# Substitutions in a minibinder against a PTS EIIA type-4 domain-containing protein

The target is a PTS EIIA type-4 domain-containing protein from Eubacteriales.

Target sequence: MIGLTIVTHGDMAKGIVTALNLILGEQEKLKTVGLYEGADFDEFKESVKNAVVDTNEGQGTLIMVDLYGASPYNASAYNMSYFQENHIPVRLLTGVNLPMVITAASMRDSFESVDELYEAVMAEAKDGIKEMLQELG

Starting binder sequence: NNDDLLYLYSVALRAVRFLIRKHPGKRRRLRRVERELEEGRREARESGYADRKVVLKLIKEIAEVMKS

Folding the sequences together gives this model.
Amino acid sequence: MIGLTIVTHGDMAKGIVTALNLILGEQEKLKTVGLYEGADFDEFKESVKNAVVDTNEGQGTLIMVDLYGASPYNASAYNMSYFQENHIPVRLLTGVNLPMVITAASMRDSFESVDELYEAVMAEAKDGIKEMLQELG
Amino acid sequence: NNDDLLYLYSVALRAVRFLIRKHPGKRRRLRRVERELEEGRREARESGYADRKVVLKLIKEIAEVMKS
Repeated sequence: MIGLTIVTHGDMAKGIVTALNLILGEQEKLKTVGLYEGADFDEFKESVKNAVVDTNEGQGTLIMVDLYGASPYNASAYNMSYFQENHIPVRLLTGVNLPMVITAASMRDSFESVDELYEAVMAEAKDGIKEMLQELG
Repeated sequence: NNDDLLYLYSVALRAVRFLIRKHPGKRRRLRRVERELEEGRREARESGYADRKVVLKLIKEIAEVMKS
């Protein structure tokens, strides 16, 4: 099973998992890490590392974060040397949304590795954004 | 909710089509599952009822083809 880790500002990750569970039920090997006001960044980096390690079963972990280049992204990127040295395959997608997480959770067992999974998940995340009048027209 | 399960059918259909393009050696078995998904989604639209267990079973069949 490919691991999943969602890293966001505040309760956003928890809120996404609540919505996911309404559709798919509770998921194994899925962890959330939230960044809150006053957080110690070194502790946050460690929390992200631990979530990735705890979800990796040998096929790697897909990290999904809210904002490119913000603290969740940077804390995850900071840990990449550790993942490399410990042979943990990792891919990271930004702009997390519910279509992204539903696809990752429901389809991950159909992919051999996180390297194949992230492409399908990224496509679904982008495709899940529609403008209503263009869709009707 | 029927619309949520129709959405999940659509996710599975797009995923199996992605896998068909990437894994031509499994194309025949994946297209069988694709047809079951298409039929299931059509029936759910027409009846207004989708069964979550059926959708999840078909998604599991994709995984089983990929592991074979």

All the structures and binding outcomes here come from computation, and none has been measured.

## Round 1: D4K

Set against the starting design, D4K is predicted to bind better. D4, near the beginning of the binder's first helix, has no consistent contact with the target, whereas the lysine lies against target I23. Lysine carries its charge at the end of a long hydrocarbon stem, so it can cover a nonpolar side chain while leaving its amino group exposed, which the short aspartate cannot do. That plausibly accounts for the gain. The D4K design becomes the incumbent, the best so far and the base for the next substitution.

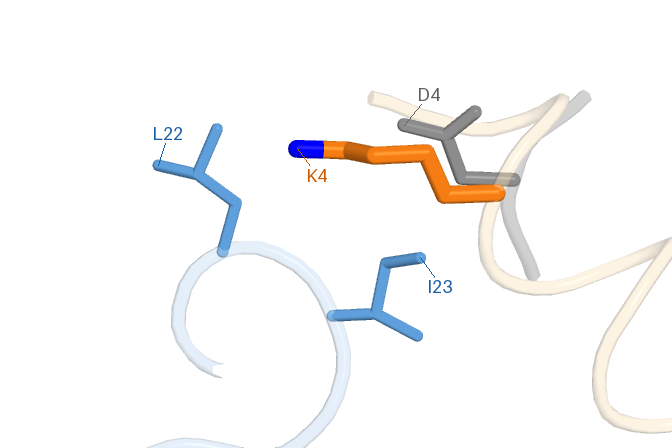
D4K beside target L22 and I23, with the old side chain in gray, the new one in orange and the target's residues in blue. Throughout, dashed lines are the polar contacts of just the one model drawn; the discussion ignores those that don't recur across predictions.

## Round 2: V11I

The binder bearing V11I is expected to engage the target about as tightly as the incumbent does. V11, in helix 1, rests on target T103, and isoleucine keeps that contact while extending to I102. There seems to be room for the extra carbon, but little reward for it. V11 stays.

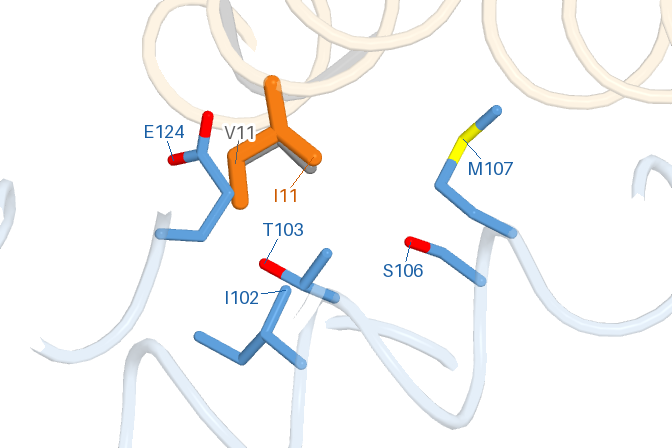
V11I with target I102, T103, S106, M107 and E124.

## Round 3: L8I and V11S

When L8I and V11S are modeled together, the complex is destabilized. In helix 1, L8 sits against target L24, and I8 touches both I23 and L24. S11 replaces valine's nonpolar contact with target T103 by a hydrogen bond. That may be a poor trade, since a hydroxyl must give up water to form such a bond and serine covers less surface. The altered branching at position 8 could equally be responsible. Neither substitution is kept.

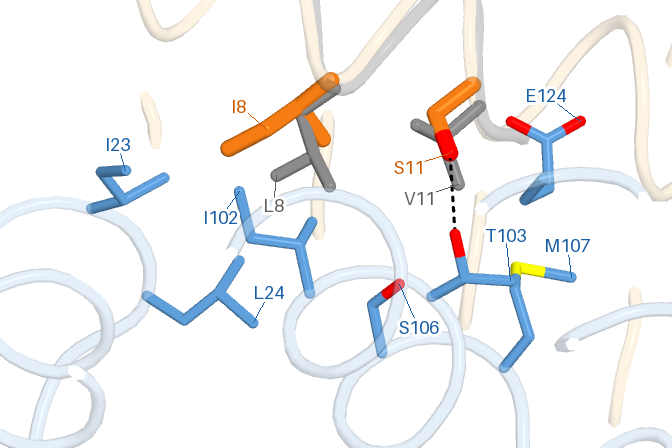
L8I and V11S among target I23, L24, I102, T103, S106, M107 and E124.

## Round 4: Y7I and L19I

Versus the incumbent, the variant with Y7I and L19I is predicted to be a much weaker binder. Both sites are in helix 1. Y7 leans on target I102, but the shorter isoleucine only grazes I23 and I102. I19 still meets target F111, as the leucine does. Elsewhere, binder K4 picks up target L22, while binder A63 in helix 3 loses its backbone hydrogen bond to S110. A change that far away suggests the binder settles differently, though I cannot assign it to either substitution. The incumbent stands.

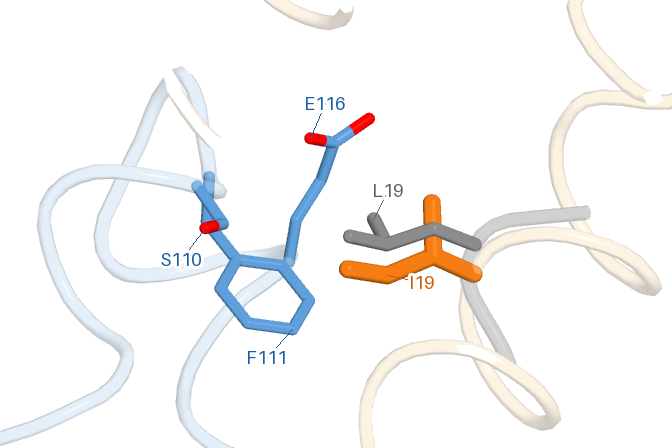
L19I near target S110, F111 and E116.

## Round 5: Y7F and I59F

Against the target, the form with Y7F and I59F performs far worse than the incumbent in the prediction. F7 keeps target I102 and adds P99. F59, in helix 3, contacts target S106 and M107 just as I59 does, and binder L8 gains I23. The contacts do not explain the drop. A rigid ring may fit badly where isoleucine sits, or the tyrosine hydroxyl may matter, but this pair cannot distinguish the two, and it is discarded.

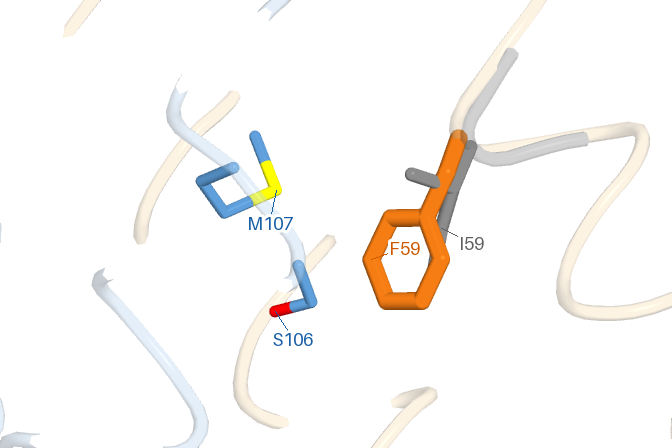
I59F against target S106 and M107.

## Round 6: Y7W and R52K

The combination of Y7W and R52K weakens the predicted interaction. W7 spans target P99 and I102, where tyrosine contacts only I102. In helix 3, R52 makes only glancing contact with target I23, L24 and G25, while K52 hydrogen-bonds to the I23 backbone and lies against L24.

Locally both look like gains, and binder V11 also reaches target E124. Along helix 1, however, L8 lets go of target L24, F18 leaves A120, and K22 loses its salt bridge to E119. Those losses probably outweigh the additions, and the incumbent is unchanged.

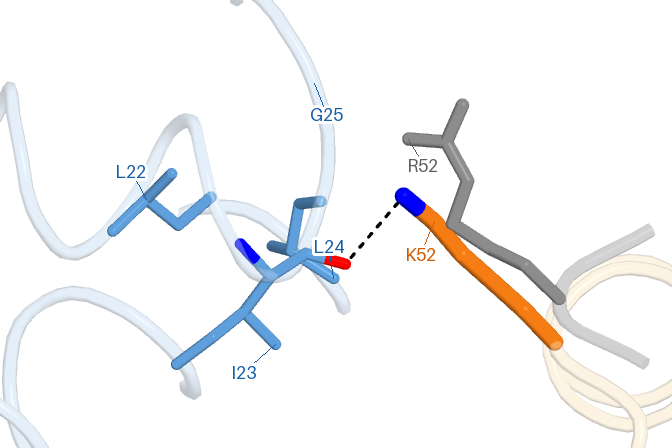
R52K beside target L22, I23, L24 and G25.

## Round 7: K22R and L56V

With K22R and L56V, predicted binding comes out about equal to the incumbent's. Arginine preserves the salt bridge from position 22, late in helix 1, to target E119, as one positive side chain standing in for another often does. L56 in helix 3 only brushes target L24, and the shorter valine makes no lasting contact, so there seems little to lose there. Neither is carried forward.

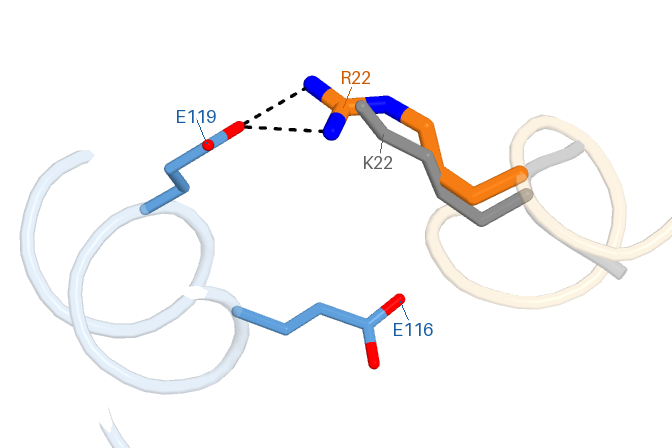
K22R with target E116 and E119.

## Round 8: F18R

The binder bearing F18R is predicted to hold the target roughly as tightly as the incumbent does. The F18 ring in helix 1 contacts target F111, E119 and A120, and arginine retains only A120. I would expect that to cost something. Perhaps a positive charge near the target's glutamates compensates, although no new salt bridge appears, or perhaps the ring contributes less than its contacts suggest. F18 remains.

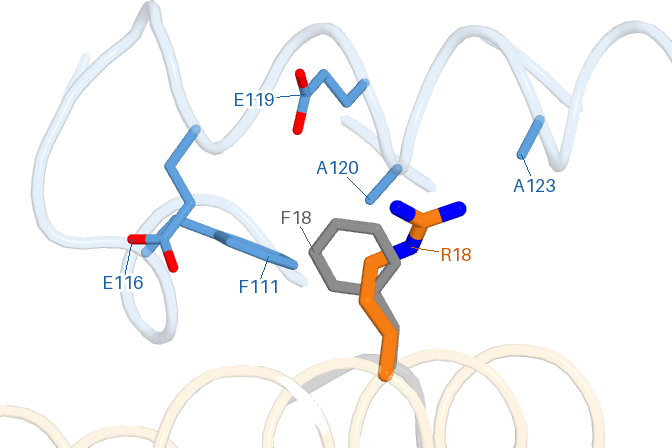
F18R near target F111, E116, E119, A120 and A123.

## Round 9: A15V

Modeling A15V stabilizes the complex relative to the incumbent. A15, in the middle of helix 1, touches target M107. Valine keeps M107 and also reaches F111. Its two additional methyl groups probably fill space beside these hydrophobic side chains, burying more nonpolar surface without introducing a polar group that needs a partner. The new incumbent carries D4K and A15V.

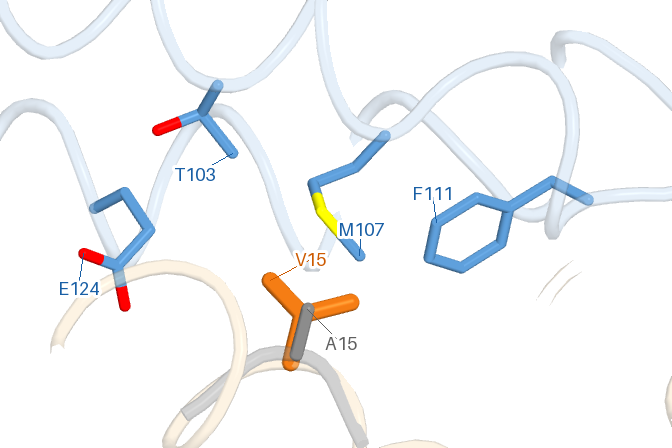
A15V with target T103, M107, F111 and E124.

## Round 10: L8Y and L19F

The variant with L8Y and L19F is predicted to be by far a weaker binder than the incumbent. The two leucines of helix 1 normally meet target L24 and F111, respectively. With both replaced, the binder cannot be placed reliably on the target, so there are no new contacts to interpret. Crowding by one or both rings is a reasonable guess. Both leucines stay.

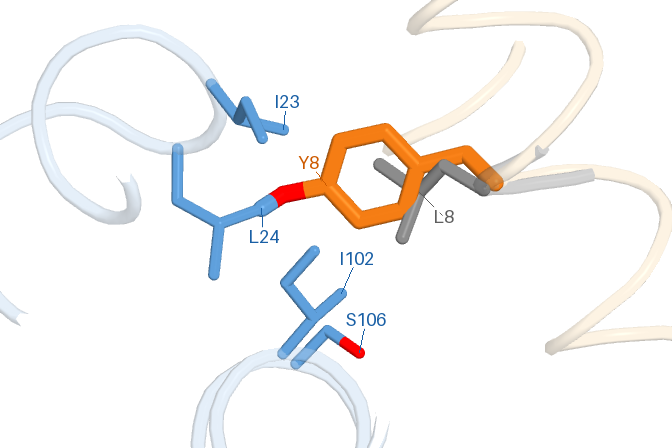
L8Y with target I23, L24, I102 and S106.

## Round 11: Y7W

On its own, the Y7W form is computed to perform worse than the incumbent. As in round 6, tryptophan adds target P99 to the I102 contact, binder V11 gains E124, and binder L8 loses L24. Y7W is therefore enough to produce that rearrangement without R52K. The bulky indole may shift helix 1, gaining its own contact at its neighbor's expense. Y7 is retained.

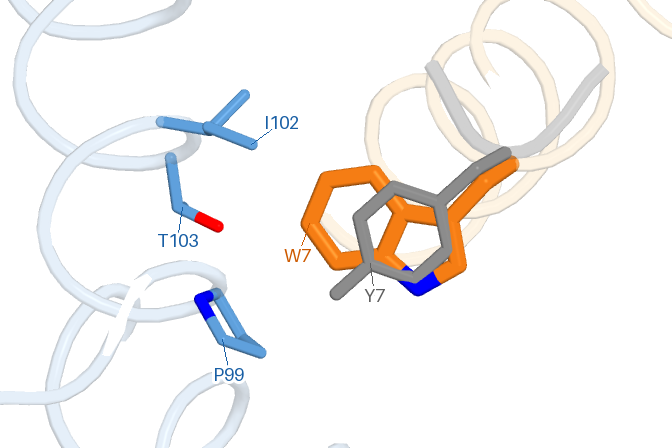
Y7W against target P99, I102 and T103.

## Round 12: K22R

K22R alone leaves the predicted interaction essentially as it is. In the present incumbent K22 is only marginally in contact with target E119, and arginine forms a salt bridge to it. An ion pair toward the edge of an interface competes with water, which may be why it brings no clear benefit. The incumbent keeps its lysine.

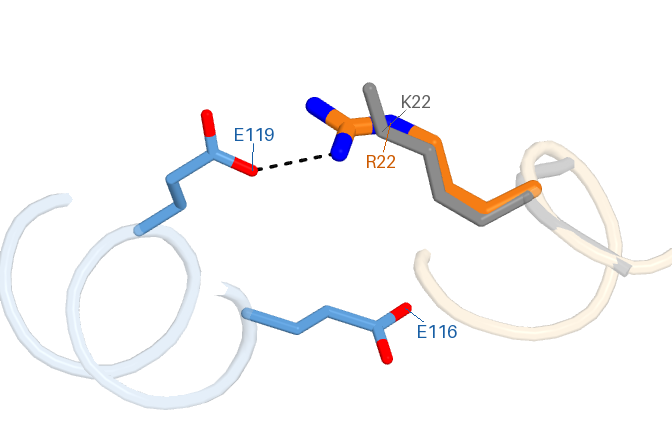
K22R beside target E116 and E119.

## Round 13: K22R and A63Y

Compared with the incumbent, K22R together with A63Y is far worse in predicted binding. R22 again pairs with target E119. In helix 3, Y63 retains both the alanine's contact with target D109 and its backbone hydrogen bond to S110. Since K22R alone is neutral on this same incumbent, the loss points to A63Y, though the contacts do not show why. Where the backbone comes close enough to hydrogen-bond, a large ring may be hard to accommodate. The pair is dropped.

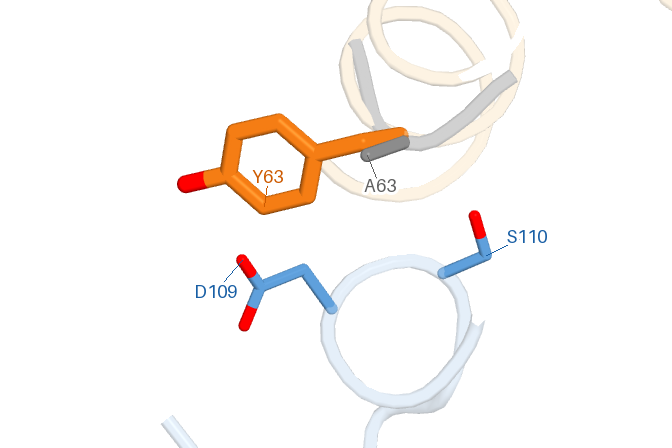
A63Y at target D109 and S110.

## Round 14: F18M

The binder bearing F18M should engage the target about as tightly as the incumbent, according to the prediction. Methionine, flexible and nonpolar, keeps target F111 and A120 and gives up E119. Taken with F18R, this suggests that position 18 accepts long side chains of quite different chemistry and does not need a ring. With no gain, F18 stays.

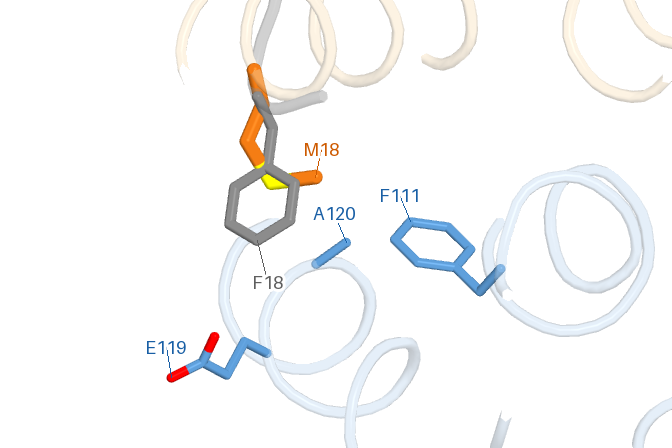
F18M with target F111, E119 and A120.

## Round 15: L8D

When L8D is modeled, the complex is severely destabilized. Leucine covers target L24, whereas with aspartate no dependable binding arrangement emerges. The likely reason is that a short, charged side chain both removes hydrophobic contact and puts a carboxylate against a surface that cannot replace its water. This substitution comes alone, so it shows directly that position 8 is sensitive. L8 is kept.

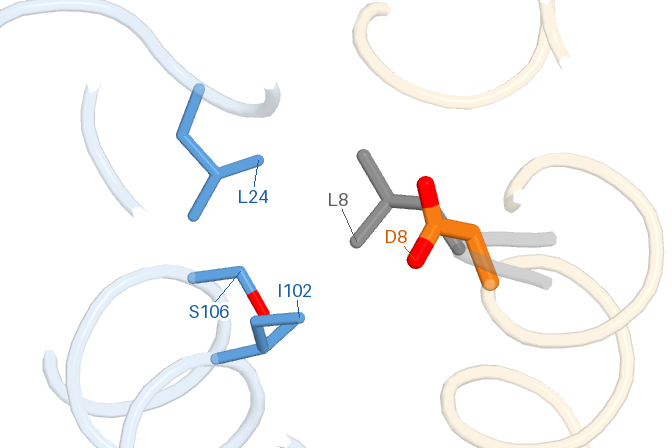
L8D near target L24, I102 and S106.

## Round 16: A12V and I62V

Versus the incumbent, the variant with A12V and I62V is predicted to be the stronger binder. A12 in helix 1 hardly reaches target M107, while valine sits firmly against it. Position 62 in helix 3 skims target M107 and S110 with either side chain. Binder K4 also gains a hydrogen bond to the backbone of target L22. Better coverage of M107 is an attractive explanation, echoing A15V, but neither substitution is tested alone. Both join D4K and A15V in the incumbent.

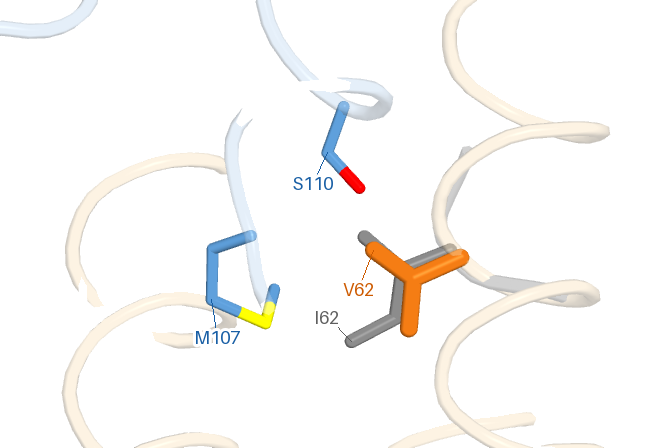
I62V beside target M107 and S110.

## Round 17: Y7R and V11I

The form with Y7R and V11I performs on a par with the incumbent in the prediction. Y7, which now rests on target P99 and I102, gives way to an arginine that forms a salt bridge with D127. I11 keeps target T103 and E124 and adds I102. The salt bridge, perhaps helped by isoleucine taking over I102, may offset the lost ring contacts. An aromatic residue at position 7 is thus dispensable in this pairing, but the incumbent stands.

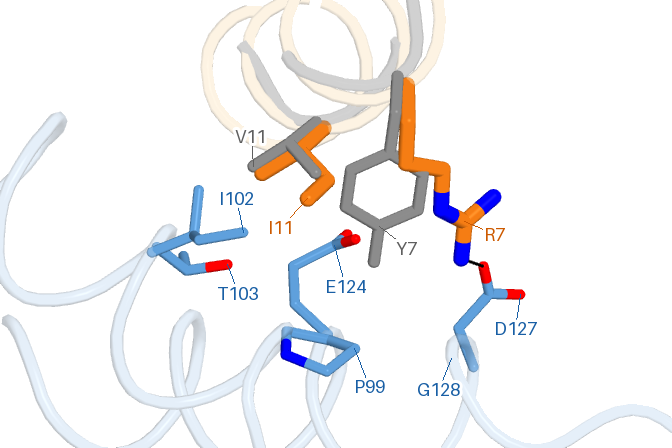
V11I and Y7R among target P99, I102, T103, E124, D127 and G128.

## The final design

The best design is the incumbent from round 16, carrying D4K, A12V, A15V and I62V. It is predicted to bind far better than the start, and its interface is modeled with confidence.

Final binder sequence: NNDKLLYLYSVVLRVVRFLIRKHPGKRRRLRRVERELEEGRREARESGYADRKVVLKLIKEVAEVMKS

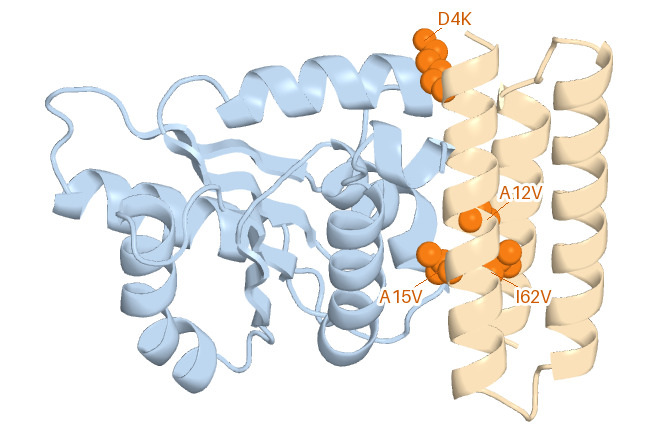
The final complex, with the target in pale blue, the binder in pale orange and the side chains that differ from the start as orange spheres.

## What this target wants from a binder

The predictions favor modest nonpolar side chains around target M107 and F111. Binder V12, V15 and I59 gather around M107, while V15, F18 and L19 meet F111. Valine improves on alanine at position 15, and possibly at 12. Position 11, over target T103, takes valine or isoleucine equally well.

At the target's L22 to L24 stretch, the predictions favor lysine over aspartate at binder position 4, where it offers both a nonpolar stem and a hydrogen-bond donor. They also favor leucine at 8: aspartate there is very damaging, and isoleucine and tyrosine appear only in losing pairs. Position 7 does well with tyrosine over target P99 and I102, or with arginine reaching D127 when accompanied by I11.

Positive side chains complement the target's acidic residues. Binder R14 pairs with E124 and D127, although it is never varied, and either lysine or arginine at 22 serves for E119. Position 18 tolerates phenylalanine, methionine or arginine. In helix 3, a small A63 and its neighbor M66 sit against the target's D109 and S110 region.

Besides aspartate at 8, the main thing to avoid is added aromatic bulk. Tryptophan at 7 and tyrosine at 63 are disfavored, and new rings at 8, 19 and 59 are suspect, though tested only in pairs. A larger side chain can keep or add contacts and still lower predicted binding, so it needs to be judged by what happens across the whole interface.